# Nanobody edits against human spectrin beta chain, non-erythrocytic 5 (SPTBN5)

This site on SPTBN5 mixes greasy side chains with serines, charged groups and exposed backbone, spread mostly over strands and loops. A binder has to cover the nonpolar surface while replacing the hydrogen bonds that nearby polar groups would otherwise make with water.

Target sequence: TPTMEGSLEFKQHLLPGGRQPSSSSWDSCRGNLQGSSLSLFLDERMAAEKVASIALLDLTGARCERLRGRHGRKHTFSLRLTSGAEILFAAPSEEQAESWWRALGSTAA

Starting nanobody (VHH, 123 residues): DVQLVESGGGLVQPGGSLRLSCAASGFIFQSYAVGWFRQAPGKEREFIGGISWRGWWRWYAVSVKGRFTISRDNSKNTLYLQMNSLRPEDTAVYYCAAKTNFSWELPSDYDYWGQGTLVTVSS

In silico complex, binder last:
């Protein structure tokens, strides 16, 4: 049973090394947090079958921050990886964004 | 069996153009972000650009920005690299590669690799 799962939008804000990408836009996924690993899938079907994740993120050393509404979305948080890459996430509601932030912060501890 | 197969390389004069293709099979292509690398003789592989899962955003190394264009057609499991305004320093073996993470620029970030196609830019 995952610690947290649900629909998210995501956007790559910074590339490894802290550089900005030449273009970036929001995309959608289904997130699944299990242990210290966050898996992202294209849709609910792939997430349910745990097939062909688009990303598997080890949260060791990562930092998670709640954000005020920026970048065109309201219920956002960020995940800064040790590589310097930064991914923005948006949840469907403020309650879900808070739940993700708490779950990710607890895992990183 | 996972395969990435590059094609389209060859000899071209400075200022010319080439279009490379990378055909993917044996995996769910749309679940992978993909990138292009190149390796000149005696040098390490150099990241030249990447493209996101659905193709909605692209990233380019400074050395090729404005001259190279990356695209993908998920219905054909194919990645493309359009190279314009080619220079002798673009001479290299070009590789396509696929990954499932948010790191782009190191070869170790990529799970699957093609065998490469040679591009020679010479007068």
């Amino acid at each position: 049973t995952p610690t947290m799962e649900g629909s998210l939008e995501f956007k790559q804000h910074l590339l490894p090394g802290g550089r900005q990408p030449s273009s970036s836009s929001w995309d959608s996924c289904r997130g699944n947090l299990q242990g210290s690993s966050l898996s992202l899938f294209l849709d609910e079907r792939m997430a349910a079958e745990k097939v062909a994740s688009i990303a598997l993120l080890d949260l060791t050393g990562a930092r998670c921050e709640r954000l005020r509404g920026r970048h065109g979305r309201k219920h956002t948080f960020s995940l800064r990886l040790t590589s310097g890459a930064e991914i923005l996430f948006a949840a469907p509601s403020e309650e879900q964004a808070e739940s993700w932030w708490r779950a990710l912060g607890s895992t990183a501890a | 069996d996972v395969q990435l197969v590059e094609s389209g390389g060859g000899l071209v004069q400075p200022g010319g153009s080439l279009r490379l293709s990378c055909a993917a099979s044996g995996f769910i292509f749309q679940s992978y972000a993909v990138g292009w690398f190149r390796q000149a003789p005696g040098k390490e592989r150099e990241f030249i650009g990447g493209i996101s899962w659905r193709g909605w955003w692209r990233w380019y190394a400074v050395s090729v920005k404005g001259r190279f264009t990356i695209s993908r057609d998920n219905s054909k499991n194919t990645l493309y690299l359009q190279m314009n305004s080619l220079r002798p320093e673009d001479t290299a073996v070009y590789y396509c590669a696929a990954k499932t993470n948010f790191s782009w620029e190191l070869p170790s970030d990529y799970d699957y690799w093609g065998q490469g196609t040679l591009v020679t830019v010479s007068s």

Every structure and outcome here is a computed prediction, and none has been tested by experiment. Residues are numbered sequentially along each chain, not by an antibody scheme. Each candidate is made from the running best and compared with it, beginning with the starting nanobody.

1. How would Gln30His with Arg54Phe change the interaction with the target? The binder's Gln30, in CDR1, rests on target Leu42, while Arg54, in CDR2, forms a salt bridge with target Asp27 and a hydrogen bond to the Ser28 backbone. The pair is predicted to weaken binding greatly and is dropped. No reliable bound arrangement emerges. Phenylalanine cannot replace arginine's polar contacts, which is a plausible cause, but neither edit is tested alone.

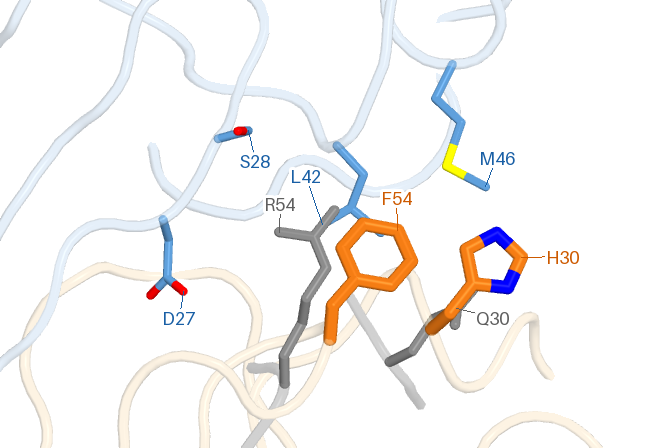
Arg54Phe and Gln30His, with old side chains in gray, new ones in orange, and target Asp27, Ser28, Leu42 and Met46 in blue. Only one of the repeated predictions is pictured each time, with dashes for its possible hydrogen bonds; the text follows the consensus of the predictions, so the two can differ.

2. Is a candidate with Ser103Thr and Glu105Trp worth synthesizing for tighter binding? In CDR3, Ser103 only grazes target Pro16, and Glu105 forms a salt bridge with target Arg19. No, it is predicted to bind far worse, so the start remains the running best. The binder cannot be placed with confidence. Losing the charge pair may matter, as may the added bulk at either position.

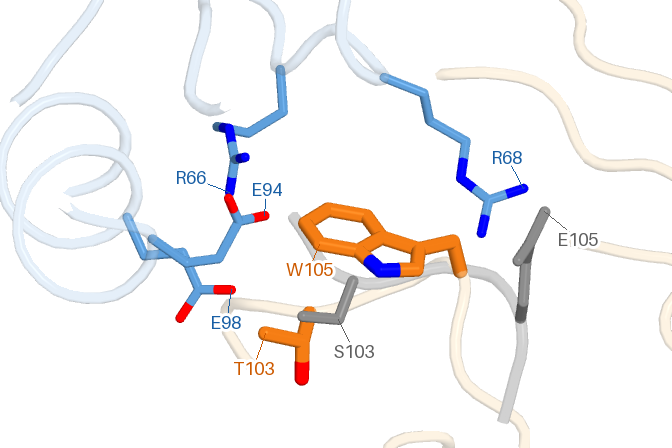
Glu105Trp and Ser103Thr, with the old binder overlaid on the new pose, beside target Arg66, Arg68, Glu94 and Glu98.

3. Does the binder attach better after Gln30Lys and Trp56His? Gln30 lies against target Leu42, and Trp56, in CDR2, against target Asp27. Yes, it is predicted to attach far better, and both edits enter the running best. Lys30 still touches Leu42, while His56 keeps the Asp27 contact and adds a hydrogen bond to it. In CDR3, the binder's Asn101 also gains contacts with target Ile54, Ala55 and Leu56. A smaller, more polar ring may suit the acidic neighbor, although the credit cannot be divided between the edits.

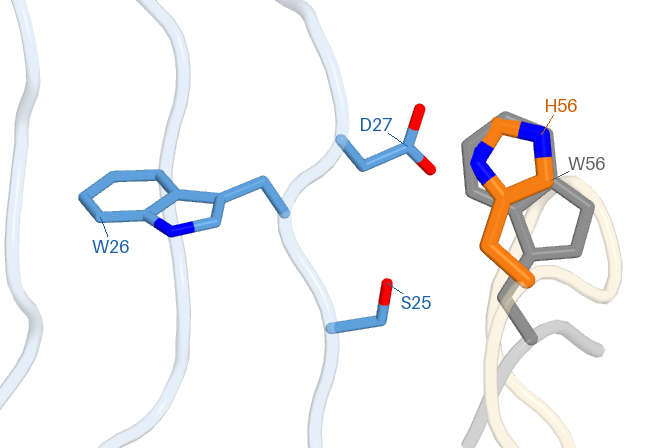
Trp56His with target Ser25, Trp26 and Asp27.

4. What would Trp57Ser do to the interaction? This CDR2 tryptophan spreads across target Phe10, Ser24, Ser25 and Asp27. The edit is expected to weaken it and is not kept. Ser57 touches Ser24 and hydrogen-bonds to the Ser25 backbone, and neighboring binder residues gain backbone hydrogen bonds. These apparently fail to make up for the ring's broad coverage.

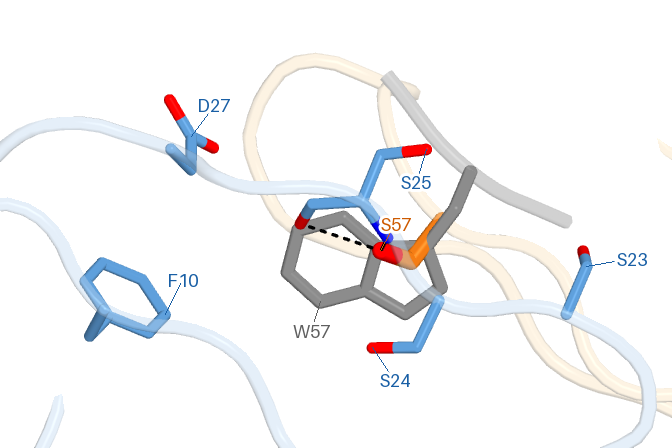
Trp57Ser with target Phe10, Ser23, Ser24, Ser25 and Asp27.

5. If tighter binding is the goal, is His56Asn worth making? His56 sits against target Asp27 and hydrogen-bonds to it. Probably not: predicted binding looks unchanged, and His56 stays. Asn56 still touches Asp27 but bonds to the backbone of target Trp26 instead, so one polar contact seems to substitute for another.

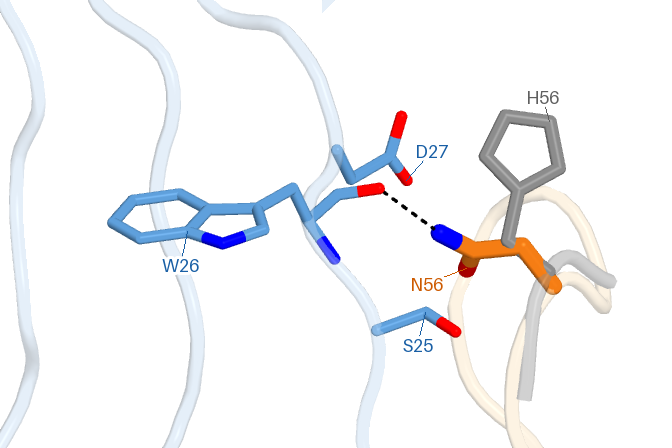
His56Asn with target Ser25, Trp26 and Asp27.

6. After Asn101Ala, does the binder hold the target better than before? Asn101 makes a backbone-to-backbone hydrogen bond with target Ile54, touches Ala55 and bonds to the Leu56 backbone. No, the modelled hold is far weaker, and the edit is discarded. Ala101 merely brushes Ile54, and the binder's Thr100 loses its contact there. Binder Lys30 also ends up near the like charge of target Arg45. Because even the backbone bond disappears, the edit probably disturbs how the loop lies against the strand.

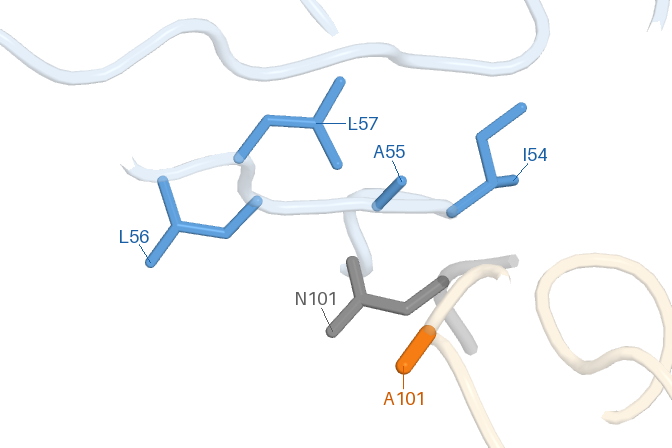
Asn101Ala with target Ile54, Ala55, Leu56 and Leu57.

7. How would Asn101Gly affect the interaction? The same asparagine, lying along target Ile54 to Leu56, now gives way to a residue with no side chain. The prediction is a slight strengthening, and Gly101 joins the running best. It keeps the backbone bond to Ile54 without the Ala55 and Leu56 contacts. Glycine and asparagine both readily adopt backbone angles that are unfavorable for alanine, so loop shape could explain the results for all three residues.

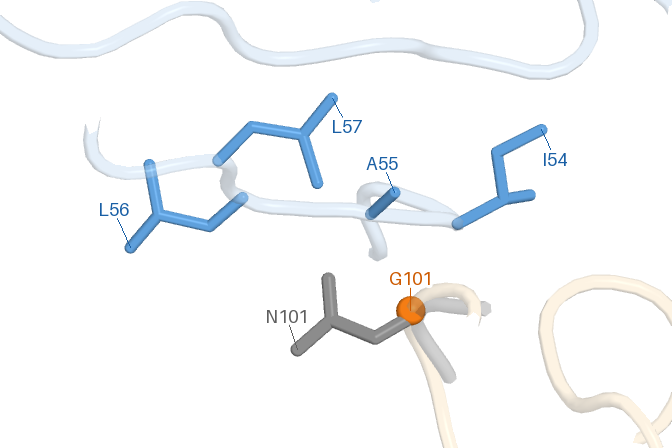
Asn101Gly with target Ile54, Ala55, Leu56 and Leu57.

8. Would Ser31Tyr with Trp57Arg be worth synthesizing for a tighter grip? Ser31, in CDR1, touches target Ala52 and hydrogen-bonds to its backbone, while Trp57 covers target Phe10, Ser24 and Ser25. No, computed binding is far worse, and neither edit is carried forward. There is no trustworthy pose from which to read contacts. Tyrosine may crowd a snug spot, or arginine may bring an unpaired charge toward Phe10, but the effects cannot be separated.

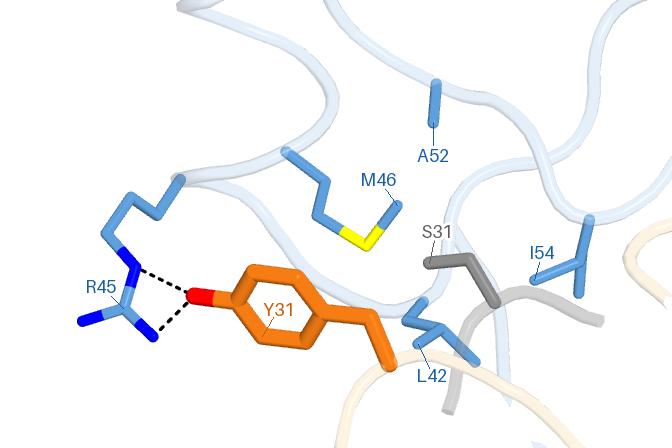
Ser31Tyr with target Leu42, Arg45, Met46, Ala52 and Ile54.

9. Does Phe102Met make the binder attach better? Phe102, in CDR3, nestles among target Phe10, Gln12, Leu40, Ala55, Leu57 and Ile87, with its backbone bonded to Gln12. No, it is predicted to attach far less well, so Phe102 remains. Methionine keeps these contacts except for Leu40, and elsewhere binder Arg54 stops packing against target Asp27. The contact changes are modest for so large a drop, which suggests that a flat, rigid ring fills this hydrophobic pocket better than a flexible chain.

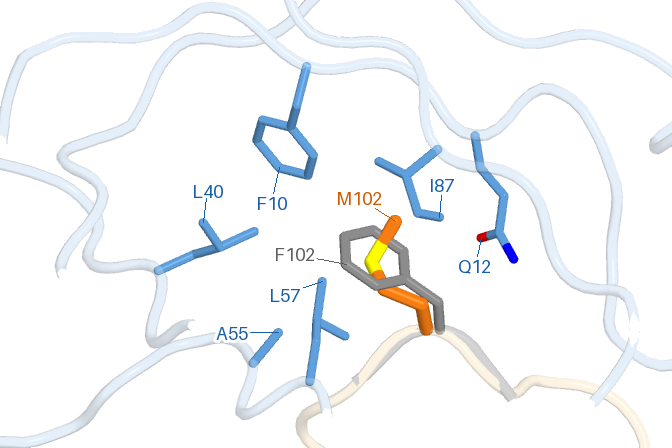
Phe102Met with target Phe10, Gln12, Leu40, Ala55, Leu57 and Ile87.

10. How would the interaction respond to Trp59His? Trp59, in CDR2, leans on Leu15 and Pro21 in a target loop. It is predicted to stay about the same, and the running best stands. His59 keeps both contacts and adds hydrogen bonds to target Ser22. Such bonds may bring little net gain because they replace bonds to water.

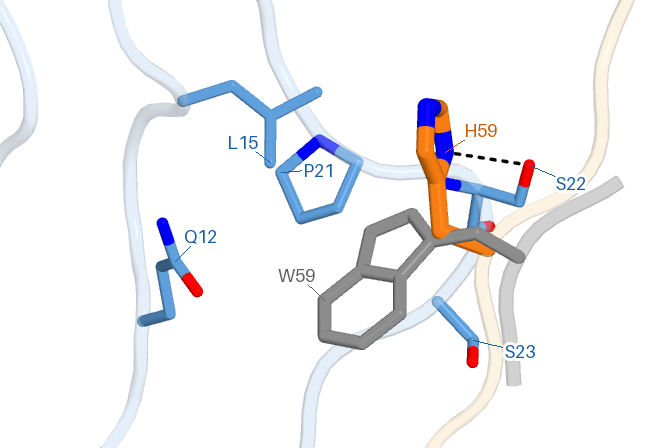
Trp59His with target Gln12, Leu15, Pro21, Ser22 and Ser23.

11. Is Trp59Tyr worth making to tighten binding? It replaces the same tryptophan beside target Leu15 and Pro21. Probably not, as modelled binding is about level, and the edit is set aside. Tyr59 touches both residues and hydrogen-bonds to target Gln12, while binder His56 trades its bond to target Asp27 for bonds to Ser25. This patch appears to make little distinction among the aromatic rings tried.

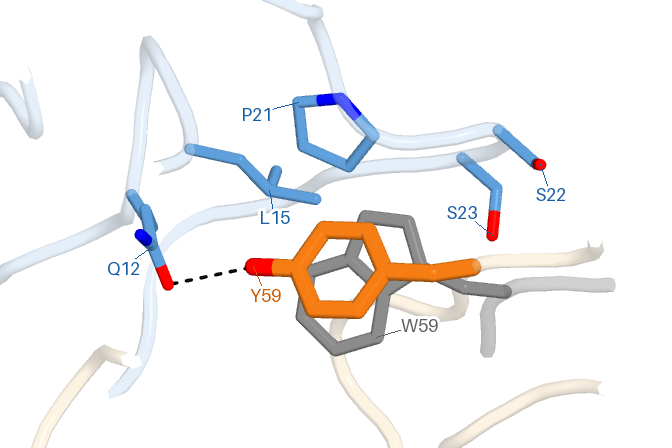
Trp59Tyr with target Gln12, Leu15, Pro21, Ser22 and Ser23.

12. With His56Asn and Trp57Thr together, is attachment better? His56 bonds to target Ser25 and Asp27, and Trp57 lies over target Phe10, Ser24 and Ser25. No, it is predicted to be about as before, and neither edit is adopted. Asn56 bonds to Ser25 and the Trp26 backbone, while Thr57 touches target Pro21 and bonds to Ser24. The backbone of binder Arg58 pairs with that of target Ser22 and Ser23. This polar network may offset the missing ring in a way that Ser57 does not, though threonine's own share is unknown.

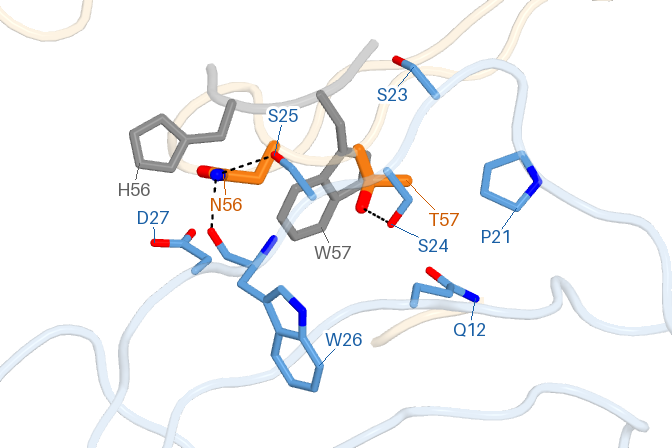
His56Asn and Trp57Thr with target Gln12, Pro21 and Ser23 through Asp27.

13. How would Trp59Val change the interaction? Trp59 still rests on target Leu15 and Pro21. It is predicted to strengthen it, and this candidate becomes the running best. Valine keeps both contacts with much less bulk. Binder Arg54 now reaches target Leu42, and His56 exchanges its bond to target Asp27 for bonds to Ser25. A compact nonpolar group may let CDR2 settle more comfortably. However, similar shifts accompany Tyr59 without benefit, so the contacts alone do not explain the gain.

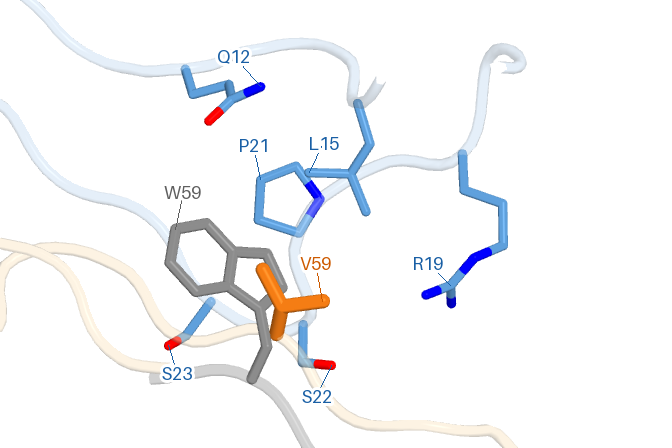
Trp59Val with target Gln12, Leu15, Arg19, Pro21, Ser22 and Ser23.

14. Does Trp53Ile merit synthesis if the aim is tighter binding? Trp53, in CDR2, presses against target Phe10 and Ile54. No, it is expected to bind far worse, and Trp53 is retained. No dependable complex is predicted. Isoleucine is also hydrophobic, but it probably lacks the reach and flat surface needed to span these strand residues.

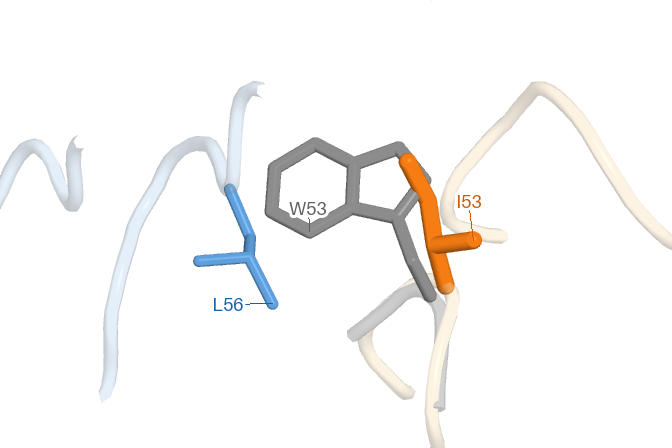
Trp53Ile, with the old binder overlaid on the new pose, beside target Leu56.

The best design of the series is candidate 13, which carries Gln30Lys, Trp56His, Trp59Val and Asn101Gly. It is predicted to bind far better than the start, and its interface is modelled with confidence.

Final sequence: DVQLVESGGGLVQPGGSLRLSCAASGFIFKSYAVGWFRQAPGKEREFIGGISWRGHWRVYAVSVKGRFTISRDNSKNTLYLQMNSLRPEDTAVYYCAAKTGFSWELPSDYDYWGQGTLVTVSS

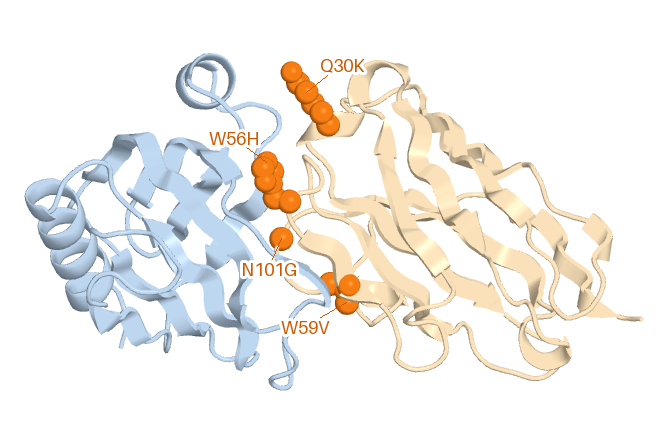
The whole final complex, with the target in pale blue, the binder in pale orange and the side chains that differ from the start as orange spheres.

At this site, the predictions favor aromatic anchors on the target's hydrophobic strands: binder Phe102 in the pocket lined by Phe10, Leu40, Leu57 and Ile87, and binder Trp53 across Phe10 and Ile54. The nonaromatic replacements tried at these positions fare much worse. At binder position 101, they favor glycine or asparagine, which preserve backbone pairing with target Ile54, and argue against alanine.

Along the target's serine-rich stretch, the favored binder has a polar histidine or asparagine at 56 and a compact valine at 59, against target Leu15 and Pro21. Tryptophan at 57 is preferred to serine, although threonine is tolerated alongside Asn56. Extra hydrogen bonds in this region do not by themselves signal better predicted binding.

The remaining preferences rest on paired edits and are less certain. The predictions favor keeping binder Arg54 opposite target Asp27, binder Glu105 opposite target Arg19, and the small binder Ser31 against target Ala52, with Lys30 accepted beside target Leu42. Bulky aromatics in place of those salt bridges or that serine appear best avoided.